Nanobody design against an Acinetobacter HipA subdomain protein

The target is a HipA N-terminal subdomain 1 domain-containing protein from Acinetobacter, or possibly one domain of it. Its sequence is: MSEQKYHWYLIGYTFNDKSNNGNTRNFSIQLPLETFLPPVSKSKLNELSIIGAEWIQKNDPATQPENLFAISICYLGEMTQSQFNA

The binder is a 125-residue nanobody that starts as: EVQLVESGGGVVQPGRSLRLSCAASGFSFVVYAMHWVRQAPGKGLEWIGNINWLDNTYYNPSLKSLVTISRDDSTNTLYLQMNSLRAEDTAIYYCARDDSPAGPGPTFNEELVSWGKGTLVTVSS

The two are predicted to dock like this:
């Protein structure tokens, strides 16, 4: 009966958009995890940045990002998808 | 181009162990969850389990005691360790990539879009 709960994070990113004159753009992703993020070492931070790059490629493939990296990690709490969407 | 190549299959006696490998290329392996799925002759697909980008593993409850999934991000390789093999474990074993980076949860997503060709495991005395 109970819906799966996640630890929700908001990860903020910045990049320069080569397809738009190199303009600086920002975006965020809503990242549900079944466990807490482990301590964010330099390598884990790089993985978060790769996730952002992959997200752009999947959701906005016309964008040509350069210098893309994660700039913020915000914990939103533990909740179900239904609770997050409410 | 996403490529997944399974290896390590073959004929093995009941009660023995076997480790399968899946060599991955063409994508950022480190941020994707990877799955093992099998198909016995004349049967549907059976999800074995996955390992996510944080190295957490989730298994089909019916197989949990028999299998271990691991990954080596330095070689872009996924592994399936199977122990105490039985005749019913005879199947083609596939590795598959999850649809999105940083996914998924512990359940099978039938929208796994990148699959290997599989490796045959036959458990026979």
């Amino acid at each position: 009966m109970s819906e799966q709960k996640y630890h929700w994070y908001l990860i903020g990113y910045t990049f320069n958009d080569k397809s738009n004159n190199g303009n600086t753009r920002n975006f965020s992703i809503q990242l549900p995890l079944e466990t807490f993020l482990p301590p964010v070492s330099k390598s884990k931070l790089n993985e978060l940045s790769i996730i952002g790059a992959e997200w752009i490629q999947k959701n906005d493939p016309a964008t040509q990002p350069e210098n893309l990296f994660a700039i913020s990690i915000c914990y939103l709490g533990e909740m179900t998808q239904s609770q997050f969407n409410a | 181009e996403v490529q997944l190549v399974e290896s390590g299959g073959g004929v093995v006696q009941p009660g023995r162990s076997l480790r399968l490998s899946c060599a991955a290329s063409g994508f950022s392996f480190v941020v994707y969850a990877m799955h093992w799925v099998r198909q016995a002759p004349g049967k549907g697909l059976e999800w074995i389990g996955n390992i996510n980008w944080l190295d957490n593993t989730y298994y089909n409850p019916s197989l949990k005691s028999l299998v271990t999934i691991s990954r080596d991000d330095s070689t872009n390789t996924l592994y399936l360790q199977m122990n105490s093999l039985r005749a019913e474990d005879t199947a083609i074993y596939y590795c598959a990539r999850d649809d999105s980076p940083a996914g998924p949860g512990p359940t099978f997503n039938e929208e796994l879009v990148s699959w290997g060709k599989g490796t045959l495991v036959t458990v026979s005395s």

The site on the target spans a helical face from Lys44 to Lys58, strand residues Tyr6 and Leu31 to Leu33, and a loop from Glu34 to Pro38. All structures and binding outcomes here are predictions from modelled interfaces, not measurements. Each variant is made from, and compared with, the best design so far, called the parent.

The first variant combines p.Trp53Tyr in CDR2 with p.Pro106Lys in CDR3. Binder Trp53 lies against target Leu33, Leu37, Lys44, Glu47, Leu48 and Ile51, and Pro106 against target Glu34. Were the binder to take on both, the result would be a large loss of predicted binding. No reliable pose emerges, though tyrosine may be too small for this largely hydrophobic patch.

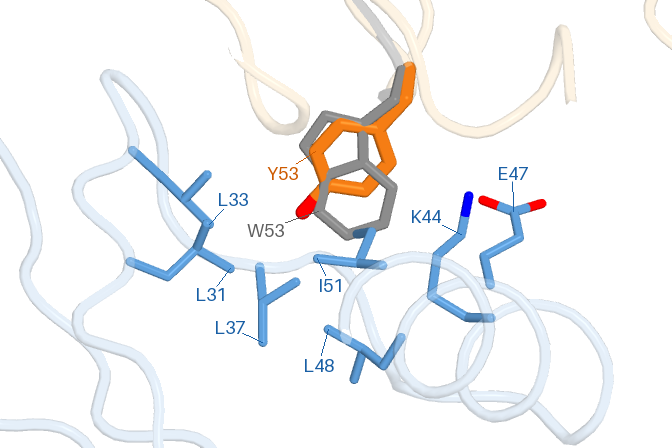
p.Trp53Tyr on the parent's pose near target Leu33, Leu37 and Ile51, with the old side chain gray, the new one orange and the target blue. Each close-up shows one of several predicted models, with close polar atoms joined by dashes; the text counts only contacts that most of the models share.

Next come p.Val31Ile in CDR1 and p.Pro101Arg in CDR3. The valine touches target Glu47, Ile50 and Ile51, and the proline target Ile51 and Glu54. The pair greatly weakens predicted binding. The binder's placement becomes uncertain, so crowding against the helix is only a possible explanation.

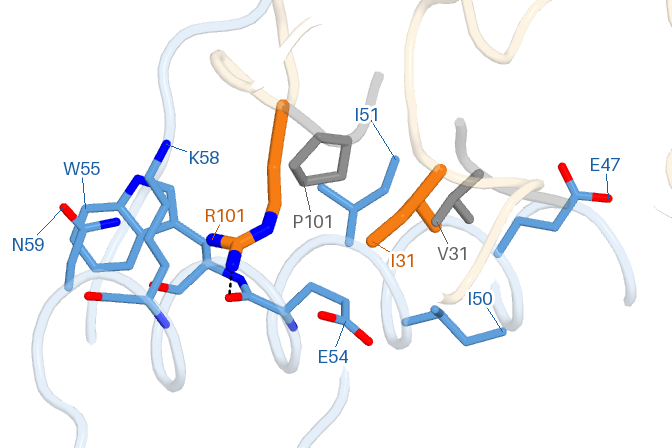
p.Val31Ile and p.Pro101Arg beside target Glu47, Ile50, Ile51 and Glu54.

Another variant carries p.Ser28Glu, p.Val31Thr, p.Leu54Phe and p.Pro104Tyr. In the parent, Ser28 hydrogen-bonds to target Glu54, Val31 sits on the helix, Leu54 meets target Pro38 and Lys44, and Pro104 grazes target Glu34. This variant is predicted to be a far worse binder than the parent. It has no dependable pose, and no single substitution can be blamed.

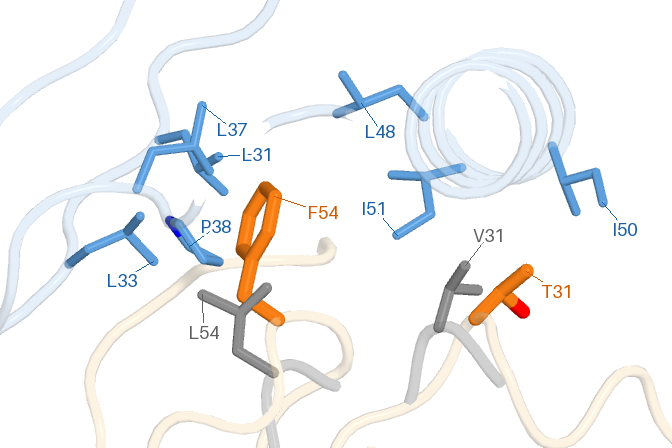
p.Leu54Phe and p.Val31Thr with target Leu33, Pro38, Ile50 and Ile51.

In CDR3, p.Ala102Gly and p.Pro106Asp replace residues resting on target Ile51 and Glu34, respectively. Were the binder to adopt them, predicted binding would improve, and this variant becomes the parent. Gly102 only brushes the target, while Asp106 hydrogen-bonds to target Tyr6 and lies against it and the like-charged Glu34. Binder Pro104 settles onto target Glu34, and Asp99 loses its salt bridge to target Lys58. A more flexible loop may fit well enough to offset these electrostatic costs.

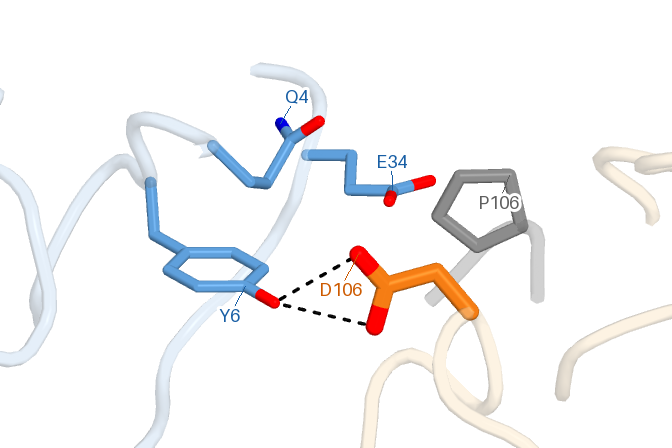
p.Pro106Asp with target Gln4, Tyr6 and Glu34.

The substitutions p.Trp53Phe, p.Tyr58His, p.Pro101Ile and p.Asp106Ser come together. Binder Trp53 covers the hydrophobic patch, Tyr58 touches target Glu34, Pro101 sits on the helix, and Asp106 bonds to target Tyr6. The set sharply weakens modelled binding. Phe53 keeps only target Leu33 and Ile51, and Ser106 disengages. These losses seem to outweigh a hydrogen bond from His58 to target Glu34 and Ile101's added contact with target Lys58.

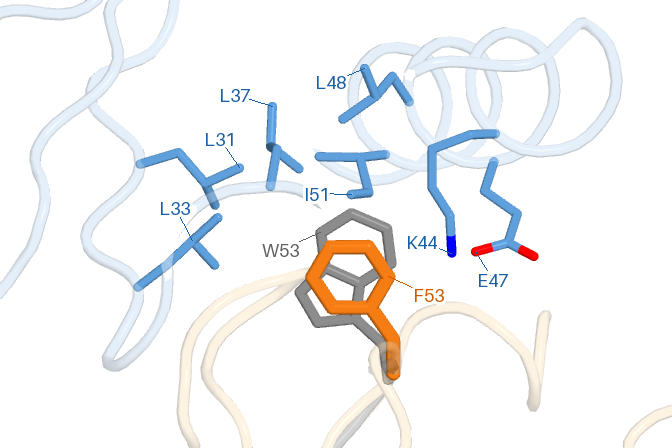
p.Trp53Phe among target Leu33, Leu37, Lys44 and Ile51.

With p.Val31Leu and p.Asp99Leu, leucines replace the helix-facing valine and an aspartate whose backbone hydrogen-bonds to target Lys58. The variant is computed to bind far less well than the parent. It cannot be placed with confidence. The space against the helix may suit valine's size and nonpolar shape, but that effect is not isolated.

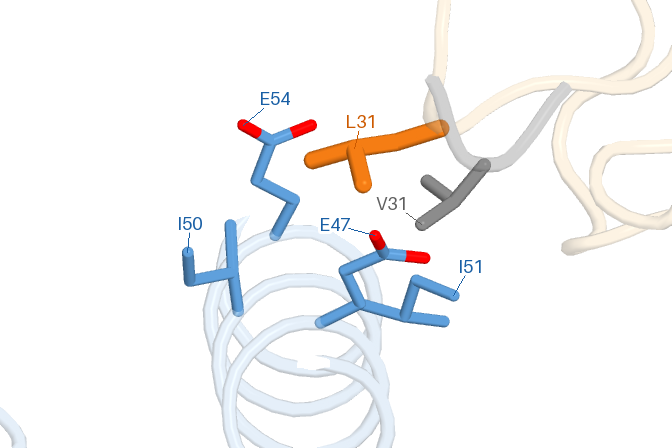
p.Val31Leu facing target Glu47, Ile50, Ile51 and Glu54.

The next set is p.Asn56Ser, p.Tyr58Arg, p.Pro101Lys and p.Asp106Tyr. Binder Asn56 hydrogen-bonds to target Thr35, while the others between them touch target Tyr6, Glu34, Ile51 and Glu54. Were these introduced, predicted binding would fall steeply. The pose shifts: Arg58 forms a salt bridge with target Glu34, Tyr106 reaches target Gln30 to Pro32, Lys101's backbone bonds to target Lys58, and Ser56 loses contact. Losing the proline's fit and bringing binder Asp73 near target Glu47 may cost more than the new bonds return.

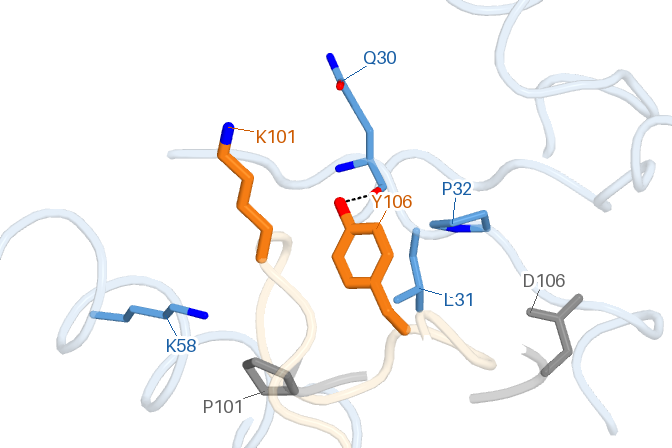
p.Asp106Tyr and p.Pro101Lys near target Gln30, Leu31, Pro32 and Lys58, with the parent laid onto the new pose.

In CDR2, p.Trp53Leu and p.Leu54Lys change the tryptophan on the patch and its neighbour, which touches target Leu33, Pro38 and Lys44. Together they greatly weaken predicted binding. No trustworthy pose results, but less hydrophobic cover and a positive charge near target Lys44 are plausible causes.

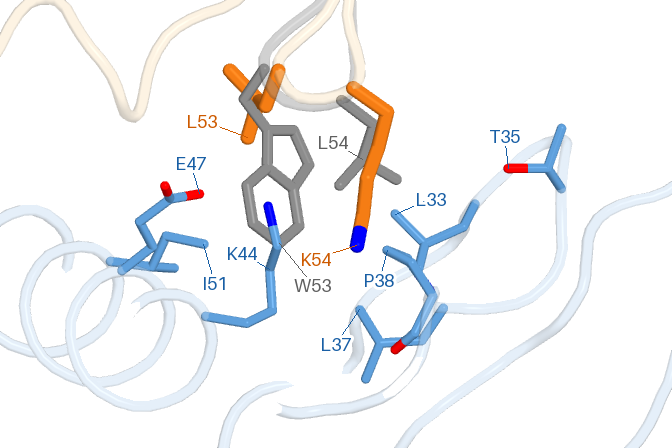
p.Trp53Leu and p.Leu54Lys on the parent's pose, with target Leu33, Leu37, Pro38 and Lys44.

Another variant joins p.Val30Ser, p.Asn56Glu, p.Gly103Ala and p.Thr107Gly. Binder Val30 rests on target Glu47, Asn56 bonds to target Thr35, and Gly103 and Thr107 skim target Leu31 and Tyr6, respectively. It is predicted to be a worse binder than the parent. Glu56 keeps the Thr35 bond and binder Ser100 gains one to target Lys58, but the other new residues make no lasting contact. The missing valine packing may contribute.

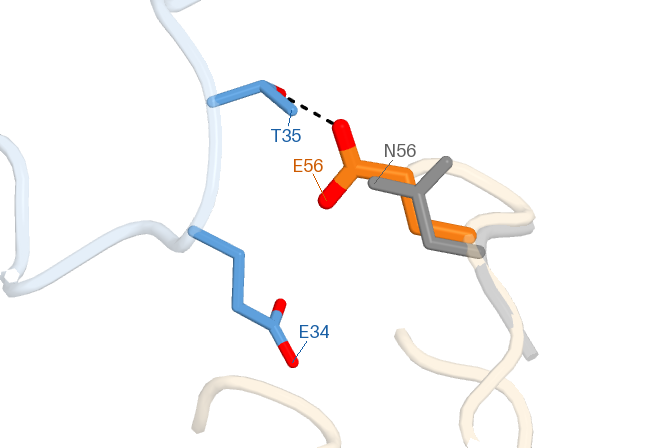
p.Asn56Glu beside target Glu34 and Thr35.

Next are p.Ser28Asp, p.Leu54Lys, p.Tyr58Ile and p.Pro101Leu. Binder Ser28 and Pro101 both meet target Glu54, Leu54 borders target Lys44, and Tyr58 lies on target Glu34. Were the binder to carry this set, a large loss of binding would be expected. Its pose is unresolved, though in the parent's arrangement both Asp28 and Lys54 would face like charges.

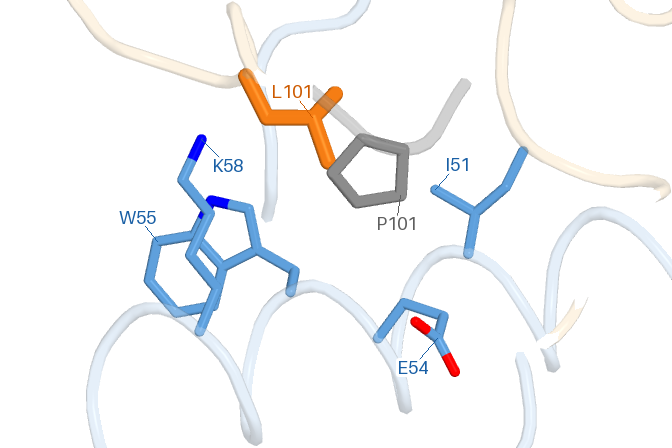
p.Pro101Leu on the parent's pose, with target Ile51, Glu54, Trp55 and Lys58.

The pair p.Trp53Phe and p.Leu54Glu alters the residues covering target Leu33, Leu37, Pro38 and the adjoining helix. It strongly weakens computed binding. Phe53 again reaches only target Leu33 and Ile51. Binder Glu54 hydrogen-bonds to the target loop at Glu34 and Thr35, but sits near Glu34's negative charge. Polar gains, including a restored salt bridge from Asp99 to target Lys58, apparently cannot replace the lost packing.

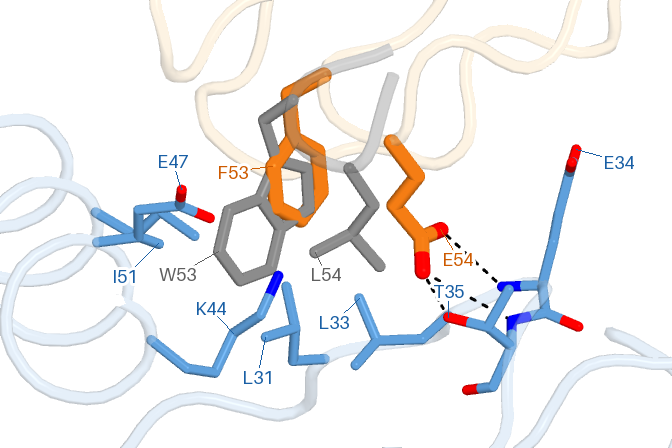
p.Trp53Phe and p.Leu54Glu with target Leu33, Glu34, Thr35 and Ile51.

In CDR3, p.Pro101Val and p.Thr107Ala replace the proline on target Ile51 and Glu54 and a threonine lightly touching target Tyr6. The variant is modelled as a poorer binder than the parent. Val101 keeps the proline's contacts and adds target Trp55, while Ala107 has no stable partner. The contacts do not readily explain the loss; proline's backbone constraint may matter.

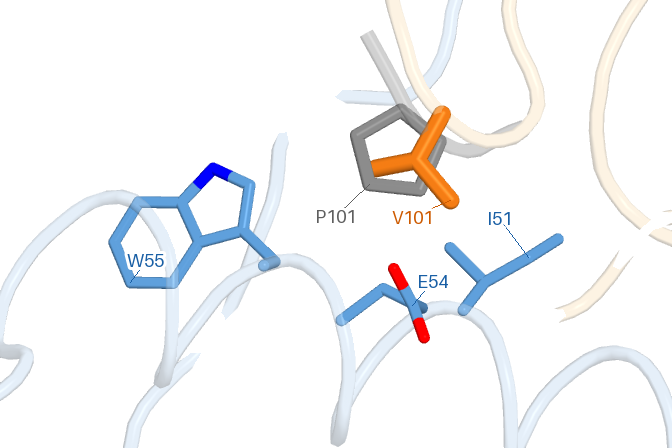
p.Pro101Val against target Ile51, Glu54 and Trp55.

The substitutions p.Leu54Asn and p.Asn56Leu swap the leucine on target Leu33, Pro38 and Lys44 with the asparagine bonded to target Thr35. Were the swap made, predicted binding would drop sharply. Asn54 retains target Pro38 and hydrogen-bonds to target Lys44 but leaves Leu33, and Leu56 touches target Thr35 without bonding. Reduced hydrophobic contact at binder position 54 is a likely contributor.

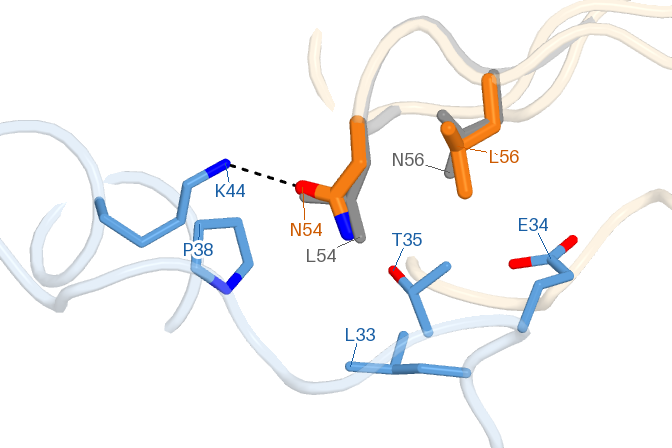
p.Leu54Asn and p.Asn56Leu near target Leu33, Thr35, Pro38 and Lys44.

With p.Leu54Ile and p.Asp106Gly, the same leucine changes alongside the aspartate bonded to target Tyr6. The combination greatly weakens predicted binding. There is no reliable pose to interpret. Isoleucine branches closer to the backbone and may fit poorly despite being similarly hydrophobic.

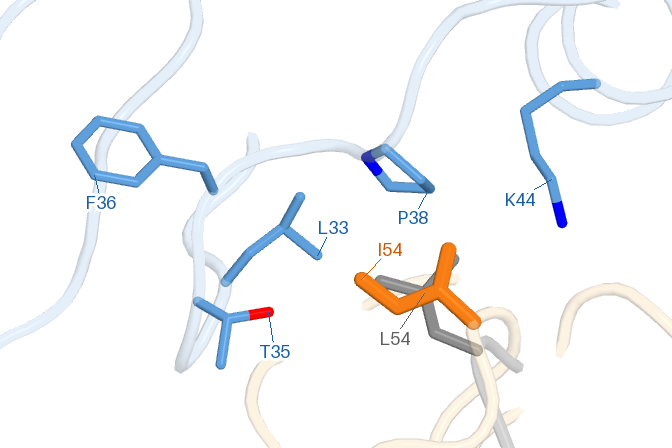
p.Leu54Ile with target Leu33, Pro38 and Lys44.

Another pair is p.Asn56Ser and p.Ser100Asp. The asparagine bonds to target Thr35, and the serine only grazes target Lys58. This variant is predicted to be a better binder than the parent, and both substitutions are carried forward. Ser56 gives up the Thr35 bond, while Asp100 forms a salt bridge with target Lys58. That charge pairing plausibly helps, although neither substitution is tested alone.

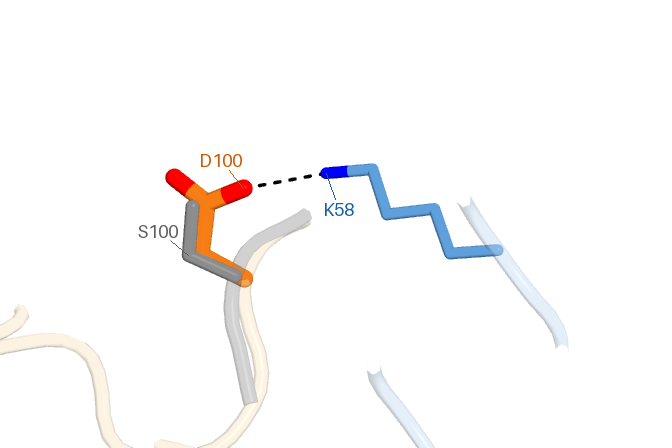
p.Ser100Asp beside target Lys58.

Next come p.Ser28His, p.Asp98Thr, p.Asp106Gly and p.Glu110Pro. Binder Ser28 bonds to target Glu54, and Asp106 bonds to target Tyr6 close to Glu34; Asp98 and Glu110 have no regular target contact. Were the binder to take on these changes, predicted binding would improve, so this becomes the parent. His28 keeps the Glu54 bond and adds target Ile50. The backbones of Gly105 and Gly106 hydrogen-bond to target Glu34, and Pro104 gains target Pro32, while Trp53 loses target Glu47. Relief of repulsion and broader packing may both help. Glycine's acceptance here also casts suspicion on p.Leu54Ile in the earlier pairing, though the backgrounds differ.

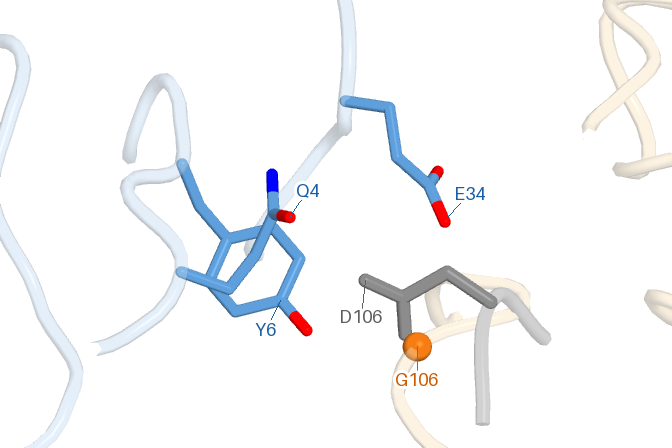
p.Asp106Gly with target Gln4, Tyr6 and Glu34.

The substitutions p.Tyr58Glu and p.Gly105Arg both affect partners of target Glu34, which lies against the tyrosine and bonds to the glycine's backbone. They severely weaken predicted binding. Glu58 puts a negative charge near Glu34, Arg105 hardly reaches it, and binder Pro104 and Gly106 lose their hold on it. Repulsion and a disturbed CDR3 turn are likely reasons.

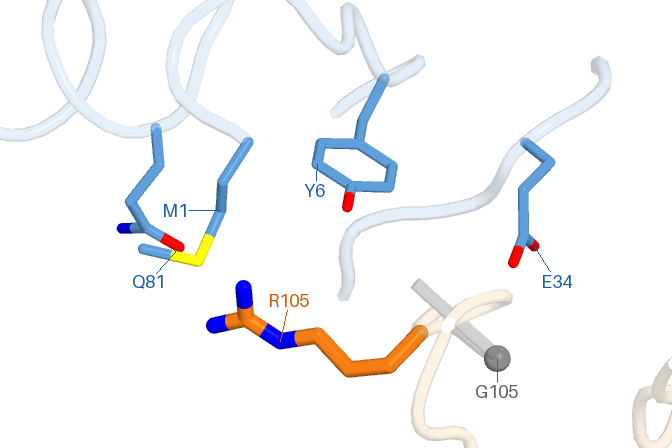
p.Gly105Arg with target Met1, Tyr6, Glu34 and Gln81.

The best design overall carries p.Ser28His, p.Asn56Ser, p.Asp98Thr, p.Ser100Asp, p.Ala102Gly, p.Pro106Gly and p.Glu110Pro. It has a confidently modelled interface and is predicted to bind far better than the start. Its sequence is: EVQLVESGGGVVQPGRSLRLSCAASGFHFVVYAMHWVRQAPGKGLEWIGNINWLDSTYYNPSLKSLVTISRDDSTNTLYLQMNSLRAEDTAIYYCARTDDPGGPGGTFNPELVSWGKGTLVTVSS

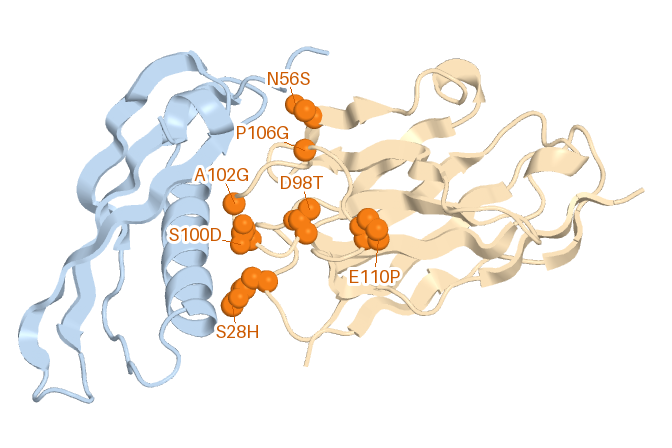
The whole final complex, with the target pale blue, the binder pale orange and side chains that differ from the start as orange spheres.

The predictions favor a binder with a closely fitted hydrophobic core: Trp53 and Leu54 over target Leu33, Leu37, Pro38 and Lys44, with Val30, Val31 and Pro101 along the helix around target Ile51. Every variant that changes one of these fares worse, although always with other substitutions present. Around that core, they favor hydrogen-bonding side chains at binder positions 28 and 32 for target Glu54, and an acidic residue at 100 for target Lys58. Target Glu34 is best met by binder Asn52, Tyr58 and the backbone of a Pro104, Gly105, Gly106 turn. In the binder, the predictions argue against shrinking Trp53, making position 54 polar or charged, replacing Pro101, and placing acidic side chains beside target Glu34.